The binder covered a surface of Streptomyces chorismate mutase where a hydrophobic patch, formed by neighboring helices, met an arginine-bearing loop and the arginine-rich end of the chain. All structures and binding outcomes described here came from computation, and none was measured.

Target sequence: MNTTATTVAPTTPAAPATAVTTGAAGAAGAARTAPDAPDGGPKTVIAAERARIDALDARIIALVRDRMEVSEAIQRVRIESGGRRVHLAREMEILDHYSRELGGAGRDLAMTLLRLCRGH

Starting binder sequence: SKEEEKLKKQAKTLKVMILLAKSLKEQIDEKGLSDDAEESYKEMVKEIKDYAKKIGPKGMKILKIHFN

The two are predicted to dock like this:
């Protein structure tokens, strides 16, 4: 089953669902309550929760970009003051923090963030 | 025992340090981070070697396995 006119990933065309526009990513919370139609069961719930995920992902990406800019600024100051671009102790602290909060997958996530944030 | 638990934590810490150094080295080799990143890598390796010496024979063994 698929949805041919919807910007969200198609699952089934069988039950009519009020499709929200692609702009709903910024309003994921609002998309949980379809404005003009009653909830139509599992497909409607899944679609609403997917919109919430899309909004969260947009926020996560924005935060990652902010982190990259902050890290770049710190590295620039360090280099300009004769220091080292990357500090082992600081990176260890970051990995430990993510690991404590999110477990082993959190450490893997932090490793990726550190690679992104080291820049060029 | 307390001593065994401390050694396990030190070994874990050392392995994570090595992971970070390898991650940085890969970026230097593949992406061409600016030349100043190489100095950071050299400092990391020195810190890792010093920490391994502090741990003792187990630390030096971990270095040998994971750094060559």
């Amino acid at each position: 089953m698929n949805t041919t006119a919807t910007t969200v990933a198609p699952t089934t065309p069988a039950a009519p669902a009020t499709a929200v526009t692609t702009g709903a990513a910024g309003a994921a919370g609002a998309a949980r309550t379809a404005p003009d139609a009653p909830d139509g069961g599992p497909k409607t719930v899944i679609a609403a929760e997917r919109a919430r995920i899309d909004a969260l992902d947009a926020r996560i990406i924005a935060l990652v970009r902010d982190r990259m800019e902050v890290s770049e600024a710190i590295q620039r100051v360090r280099i300009e003051s004769g220091g080292r671009r990357v500090h082992l102790a600081r990176e260890m602290e970051i990995l430990d923090h993510y690991s404590r909060e999110l477990g082993g997958a959190g450490r893997d996530l932090a490793m990726t963030l550190l690679r992104l944030c080291r820049g060029h | 025992s307390k001593e065994e638990e401390k050694l396990k934590k030190q070994a874990k810490t050392l392995k994570v340090m090595i992971l970070l150094a390898k991650s940085l080295k890969e970026q230097i080799d593949e992406k061409g981070l600016s030349d100043d990143a190489e100095e950071s890598y050299k400092e990391m390796v020195k810190e890792i070697k010093d920490y391994a010496k502090k741990i003792g024979p187990k630390g030096m063994k971990i270095l040998k396995i994971h750094f060559n």

The 68-residue minibinder engaged this surface mainly through two helices; below, residues numbered above 68 belong to the target and all others to the binder. The first helix laid M17 and L20 against L88 and M92 and turned polar side chains toward R115 and R118, while the second followed the loop from R84 toward L88. Each trial made replacements in the reference, the best design up to that point, and was judged against it.

In trial 1, M44->Y appeared beneficial to predicted binding. On the second helix, methionine had rested against V86 and L88. Tyrosine kept both contacts, reached H87 and E91, and hydrogen-bonded to E91, suggesting that a ring with a polar tip suited this partly charged site. The variant became the reference.

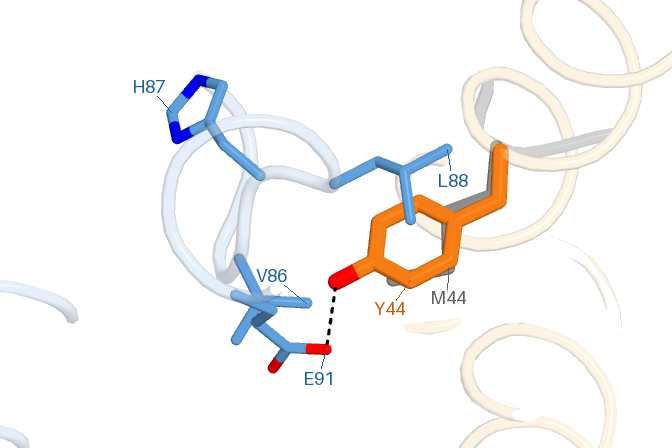
M44->Y beside target V86, H87, L88 and E91, with the old side chain gray, the new one orange and target residues blue. The close-ups each come from a single predicted structure, whose polar contacts are dashed; only those that persist from model to model count as bonds in the text.

In trial 2, S34->G/Y44->M yielded a much looser binder in the prediction. Glycine in the binder's loop gave up the serine's hydrogen bond to R85, and methionine lost H87 and E91. Undoing the previous gain probably explained part of the decline.

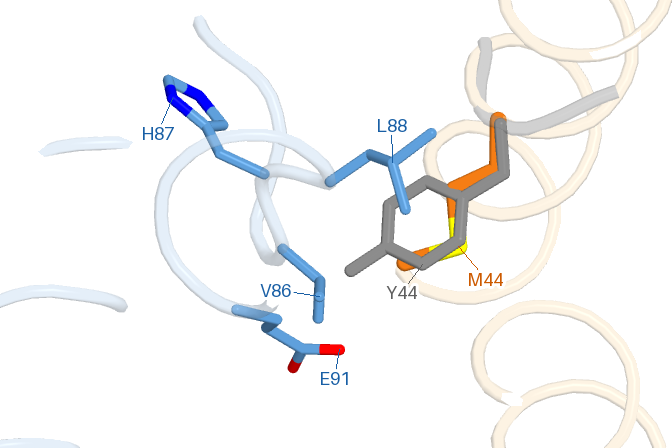
Y44->M beside target V86, H87, L88 and E91.

Once Q27->H/L33->K was introduced in trial 3, the binder was predicted to bind far more loosely. Q27, on the first helix, had hydrogen-bonded to R118 and the R115 backbone, whereas histidine merely lay against R118. In the loop, lysine lost leucine's contact with H120, and the S34 bond to R85 disappeared. Either replacement could have been responsible.

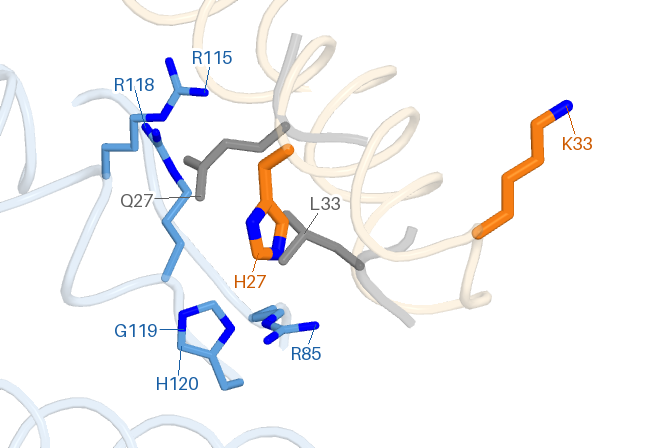
Q27->H/L33->K near target R85, R115, R118 and H120.

With S40->Y/I48->Y in place in trial 4, the modelled binder fell far short of the reference. S40, on the second helix, had hydrogen-bonded to the backbone of R85 and V86, but tyrosine only grazed Q75 and I79. Y48 lost isoleucine's marginal contact with L88, and L24 and D36 lost packing as well. A large ring at position 40 may not have fitted so near the target backbone.

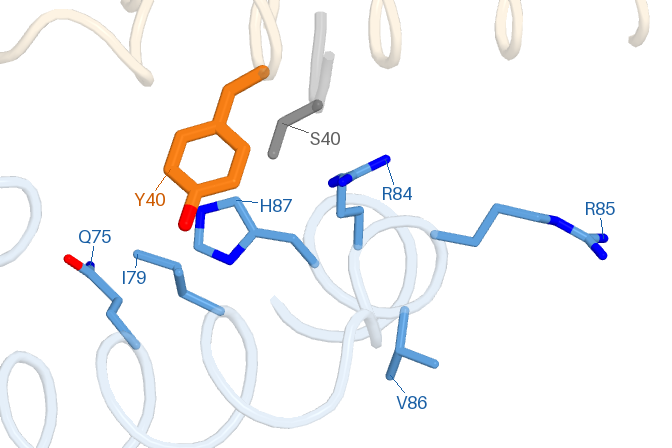
S40->Y among target Q75, I79, R85 and V86.

In trial 5, Y44->R/I48->E appeared strongly detrimental to predicted binding. Arginine formed a salt bridge with E91, but abandoned V86 and H87 and brought its positive charge close to R118. E48 found no lasting partner, and the D36 salt bridge to R85 was lost. Repulsion and poorer packing plausibly outweighed the new ion pair.

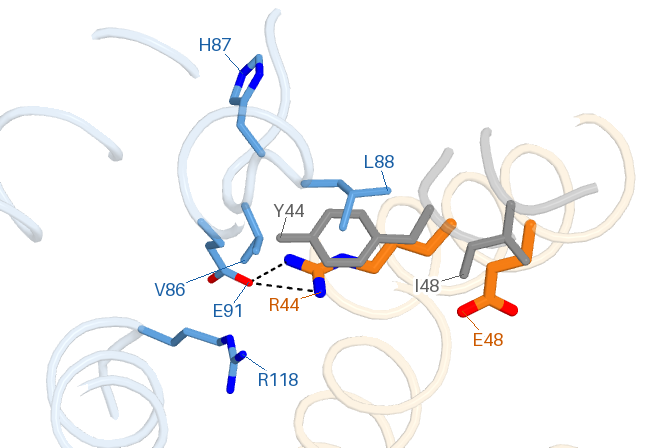
Y44->R/I48->E near target V86, L88, E91 and R118.

Applied in trial 6, V16->W/L33->E yielded predicted binding about equal to that of the reference, which was retained. On the first helix, tryptophan extended valine's contact with M92 to L95, D96, S99 and R107. Meanwhile, E33 lost leucine's contact with H120, and hydrogen bonds from S34 to R85 and S40 to V86 disappeared. Gains and losses may have cancelled, or neither may have mattered much.

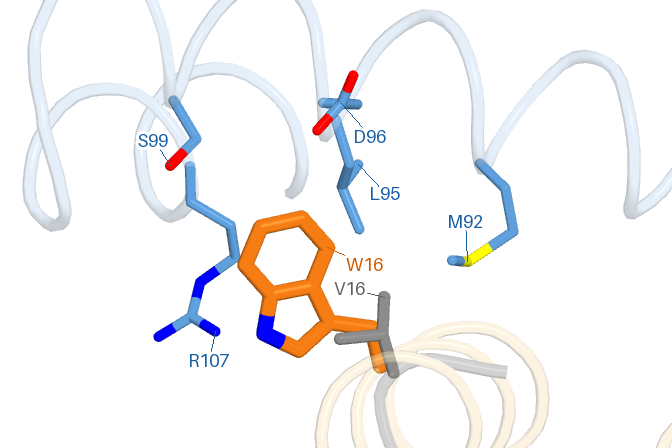
V16->W beside target M92, L95, D96, S99 and R107.

Once S23->G/L24->P was made in trial 7, computed binding became far weaker. S23 had hydrogen-bonded to R118, and L24 had nestled against V86 and R118. The variant could not be placed reliably on the target. Glycine is flexible and proline lacks a backbone amide hydrogen, so the pair may have disrupted the first helix.

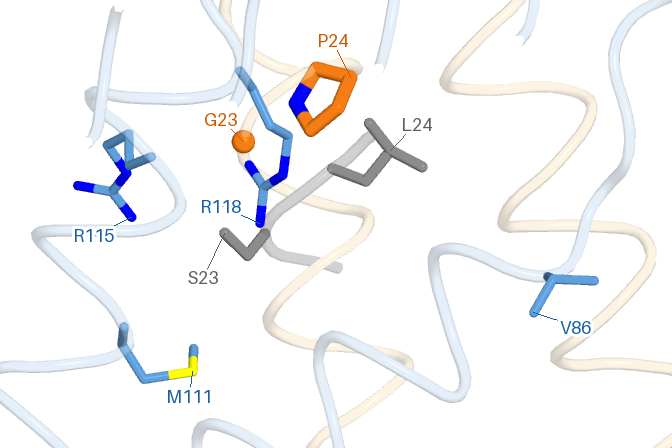
S23->G/L24->P with target V86, M111, R115 and R118.

With S23->D/A37->Y in place in trial 8, the binder was predicted to outperform the reference. Aspartate exchanged serine's hydrogen bond to R118 for salt bridges with both R115 and R118, and also touched M111. On the second helix, where alanine had only brushed R85, tyrosine lay against R85 and R118 and hydrogen-bonded to Q75 and the R118 backbone. Charge pairing and better filling could both have helped, despite the loss of the S34 bond to R85. Both replacements were carried forward.

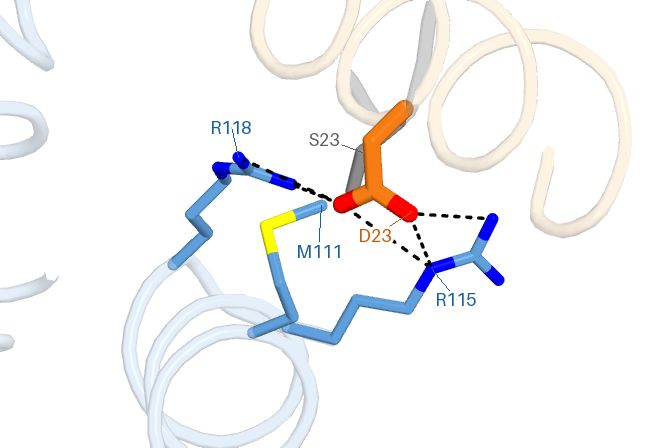
S23->D beside target M111, R115 and R118.

In trial 9, Q27->N/Y44->A appeared highly detrimental to modelled binding. The shorter asparagine still bonded to R118 but no longer to the backbone of R115 and G119. Alanine kept only a faint contact with L88, and the E43 salt bridge to R84 was lost. Both side chains probably lacked the necessary reach, and new contacts elsewhere did not compensate.

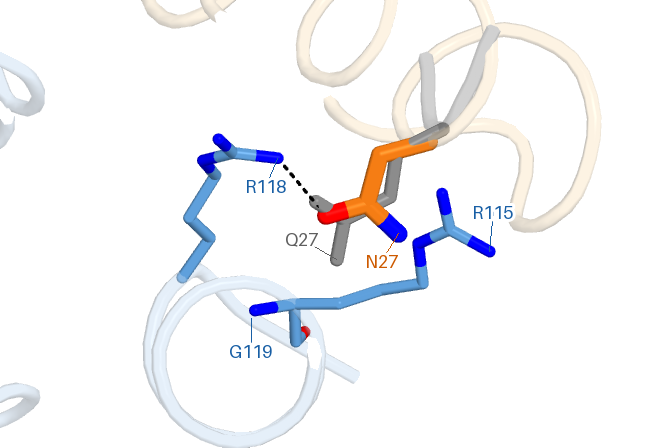
Q27->N beside target R115, R118 and G119.

In trial 10, Y37->A/Y44->M produced a binder expected to hold the target much more loosely. Restoring these starting residues removed the tyrosines' hydrogen bonds to Q75, E91 and the R118 backbone, along with much of their packing. D23 was evidently not enough to offset the loss of both rings.

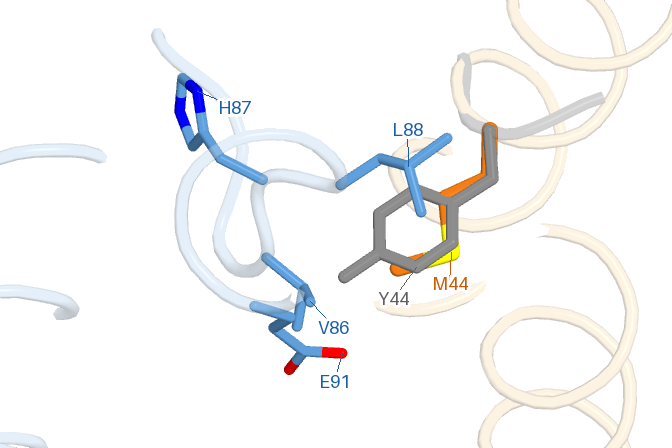
Y44->M with target V86, H87, L88 and E91.

Once D23->T/E47->N was introduced in trial 11, predicted affinity dropped sharply. Threonine offered a hydrogen bond to R118 in place of aspartate's salt bridges to R115 and R118, while N47, on the second helix, kept little of glutamate's packing against L88. Lost charge pairing seemed the likelier cause, though it was not isolated.

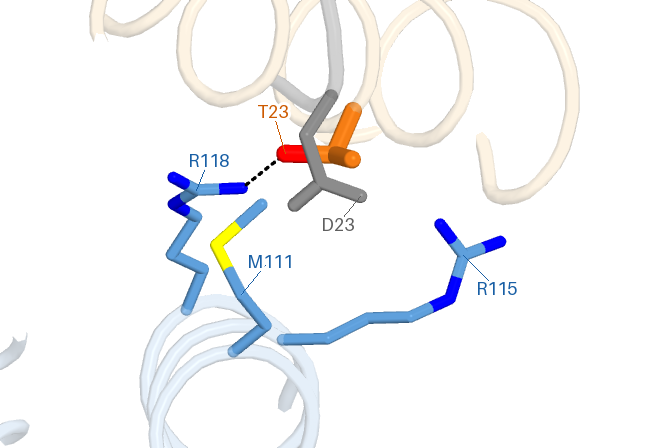
D23->T beside target M111, R115 and R118.

With L20->Y in place in trial 12, the modelled binder greatly underperformed the reference. Leucine, on the first helix, had sat among L88, E91, M92, L95 and M111. Tyrosine kept these neighbors, added L114, and hydrogen-bonded to E91 and R118, so its own contacts did not explain the result. However, L24 lost V86, D36 lost I79, and S40 lost its bond to R85, suggesting that the larger ring displaced other parts of the interface.

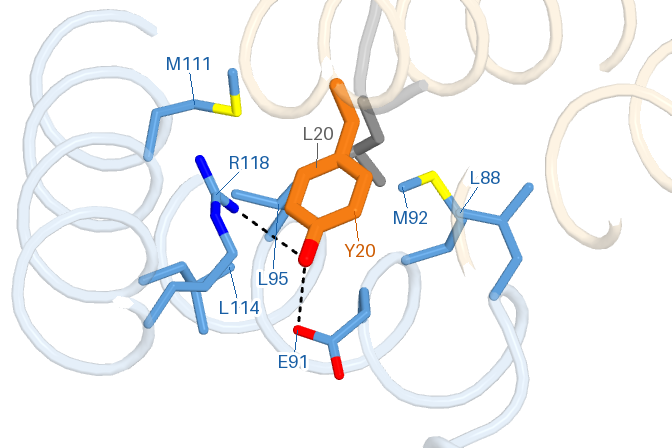
L20->Y among target L88, E91, M92, L95, M111, L114 and R118.

In trial 13, L33->V/Y37->K appeared very damaging to computed binding. Valine lost leucine's contact with H120. Lysine reached R118, H120 and the G119 backbone, but gave up tyrosine's hold on Q75 and R85. Its positive charge was probably ill suited to this arginine-rich site, although valine may also have contributed.

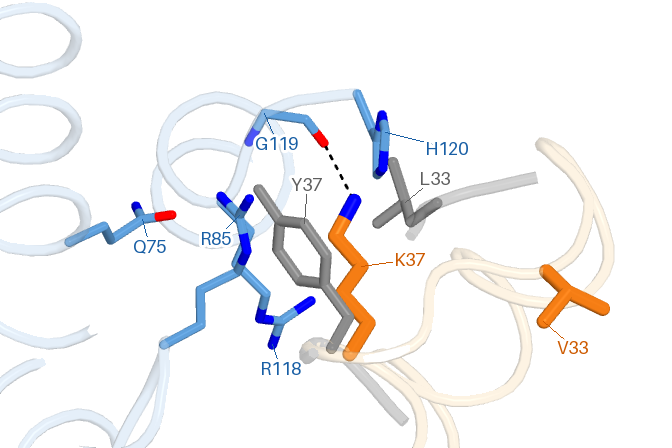
L33->V/Y37->K near target Q75, R85, R118, G119 and H120.

Applied in trial 14, V16->N/K31->Q yielded a tighter binder in the prediction. Asparagine preserved valine's contact with M92, added L95, and hydrogen-bonded to R107. Late in the first helix, Q31 only skimmed G119 and H120, where lysine had rested against H120. The new hydrogen bond or the removal of a positive charge near a basic surface could have accounted for the gain. This variant became the reference.

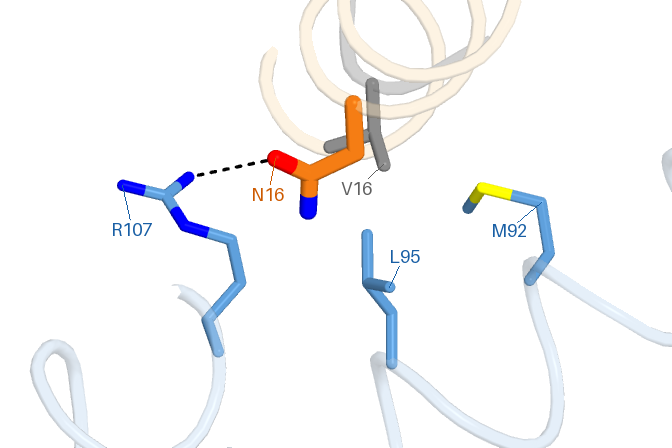
V16->N beside target M92, L95 and R107.

Once E30->K/D36->N was made in trial 15, the binder was expected to bind more loosely. On the first helix, lysine lost glutamate's salt bridge to R115. On the second, asparagine traded aspartate's salt bridge to R85 for hydrogen bonds to the backbone of G83 and R85. These neutral contacts apparently did not make up for the lost charge complementarity.

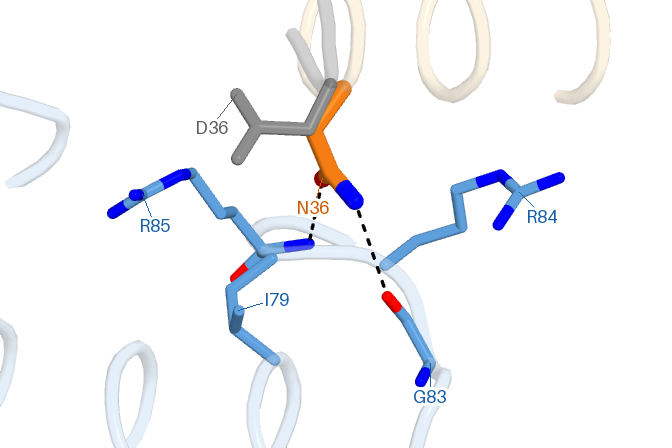
D36->N beside target I79, G83, R84 and R85.

With E39->P/Y44->K in place in trial 16, predicted binding fell far below that of the reference. E39 had leaned on R84, and Y44 had spanned V86, H87, L88 and E91. No dependable binding arrangement emerged, so the new contacts were unknown. Proline may have distorted the second helix, and lysine could not supply tyrosine's flat ring.

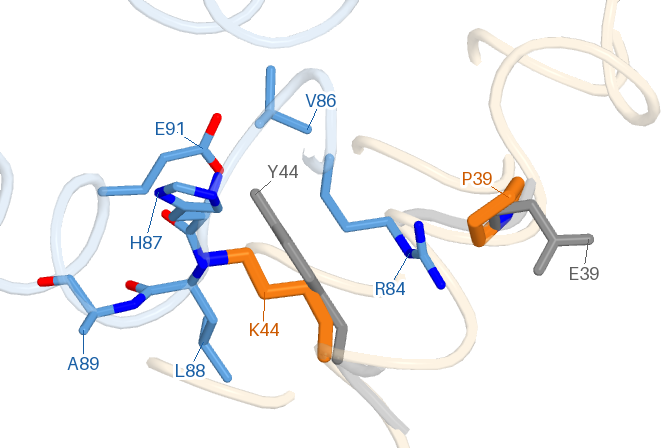
E39->P/Y44->K, laid onto the reference pose, near target R84, V86, H87, L88 and E91.

The best design was that of trial 14, which carried V16->N/S23->D/K31->Q/A37->Y/M44->Y and was predicted to bind far better than the starting binder.

Final binder sequence: SKEEEKLKKQAKTLKNMILLAKDLKEQIDEQGLSDDYEESYKEYVKEIKDYAKKIGPKGMKILKIHFN

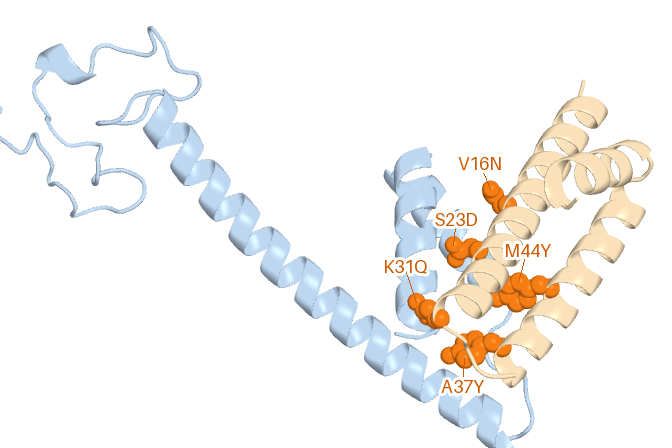
The final complex, with the target pale blue, the binder pale orange and side chains that differ from the start as orange spheres.

Overall, the predictions favored a compact hydrophobic center bordered by acidic and hydrogen-bonding groups. On the first helix, leucine suited position 20 far better than tyrosine, with M17, L19 and L24 packed nearby. D23, E26 and E30 paired with R115, D23 also with R118, and Q27 reached the target backbone. On the second helix, D36 and E43 paired with R85 and R84, the small S40 bonded to the target loop, and tyrosines at 37 and 44 combined packing with hydrogen bonds. Among the gains, only Y44 was isolated; D23 came with Y37, and N16 with Q31. The predictions disfavored variants that added positive charge near the target's arginines, put bulky rings at 20 or 40, shortened the side chains at 27 and 44, or placed proline in either helix, although most of these changes were tested only in pairs.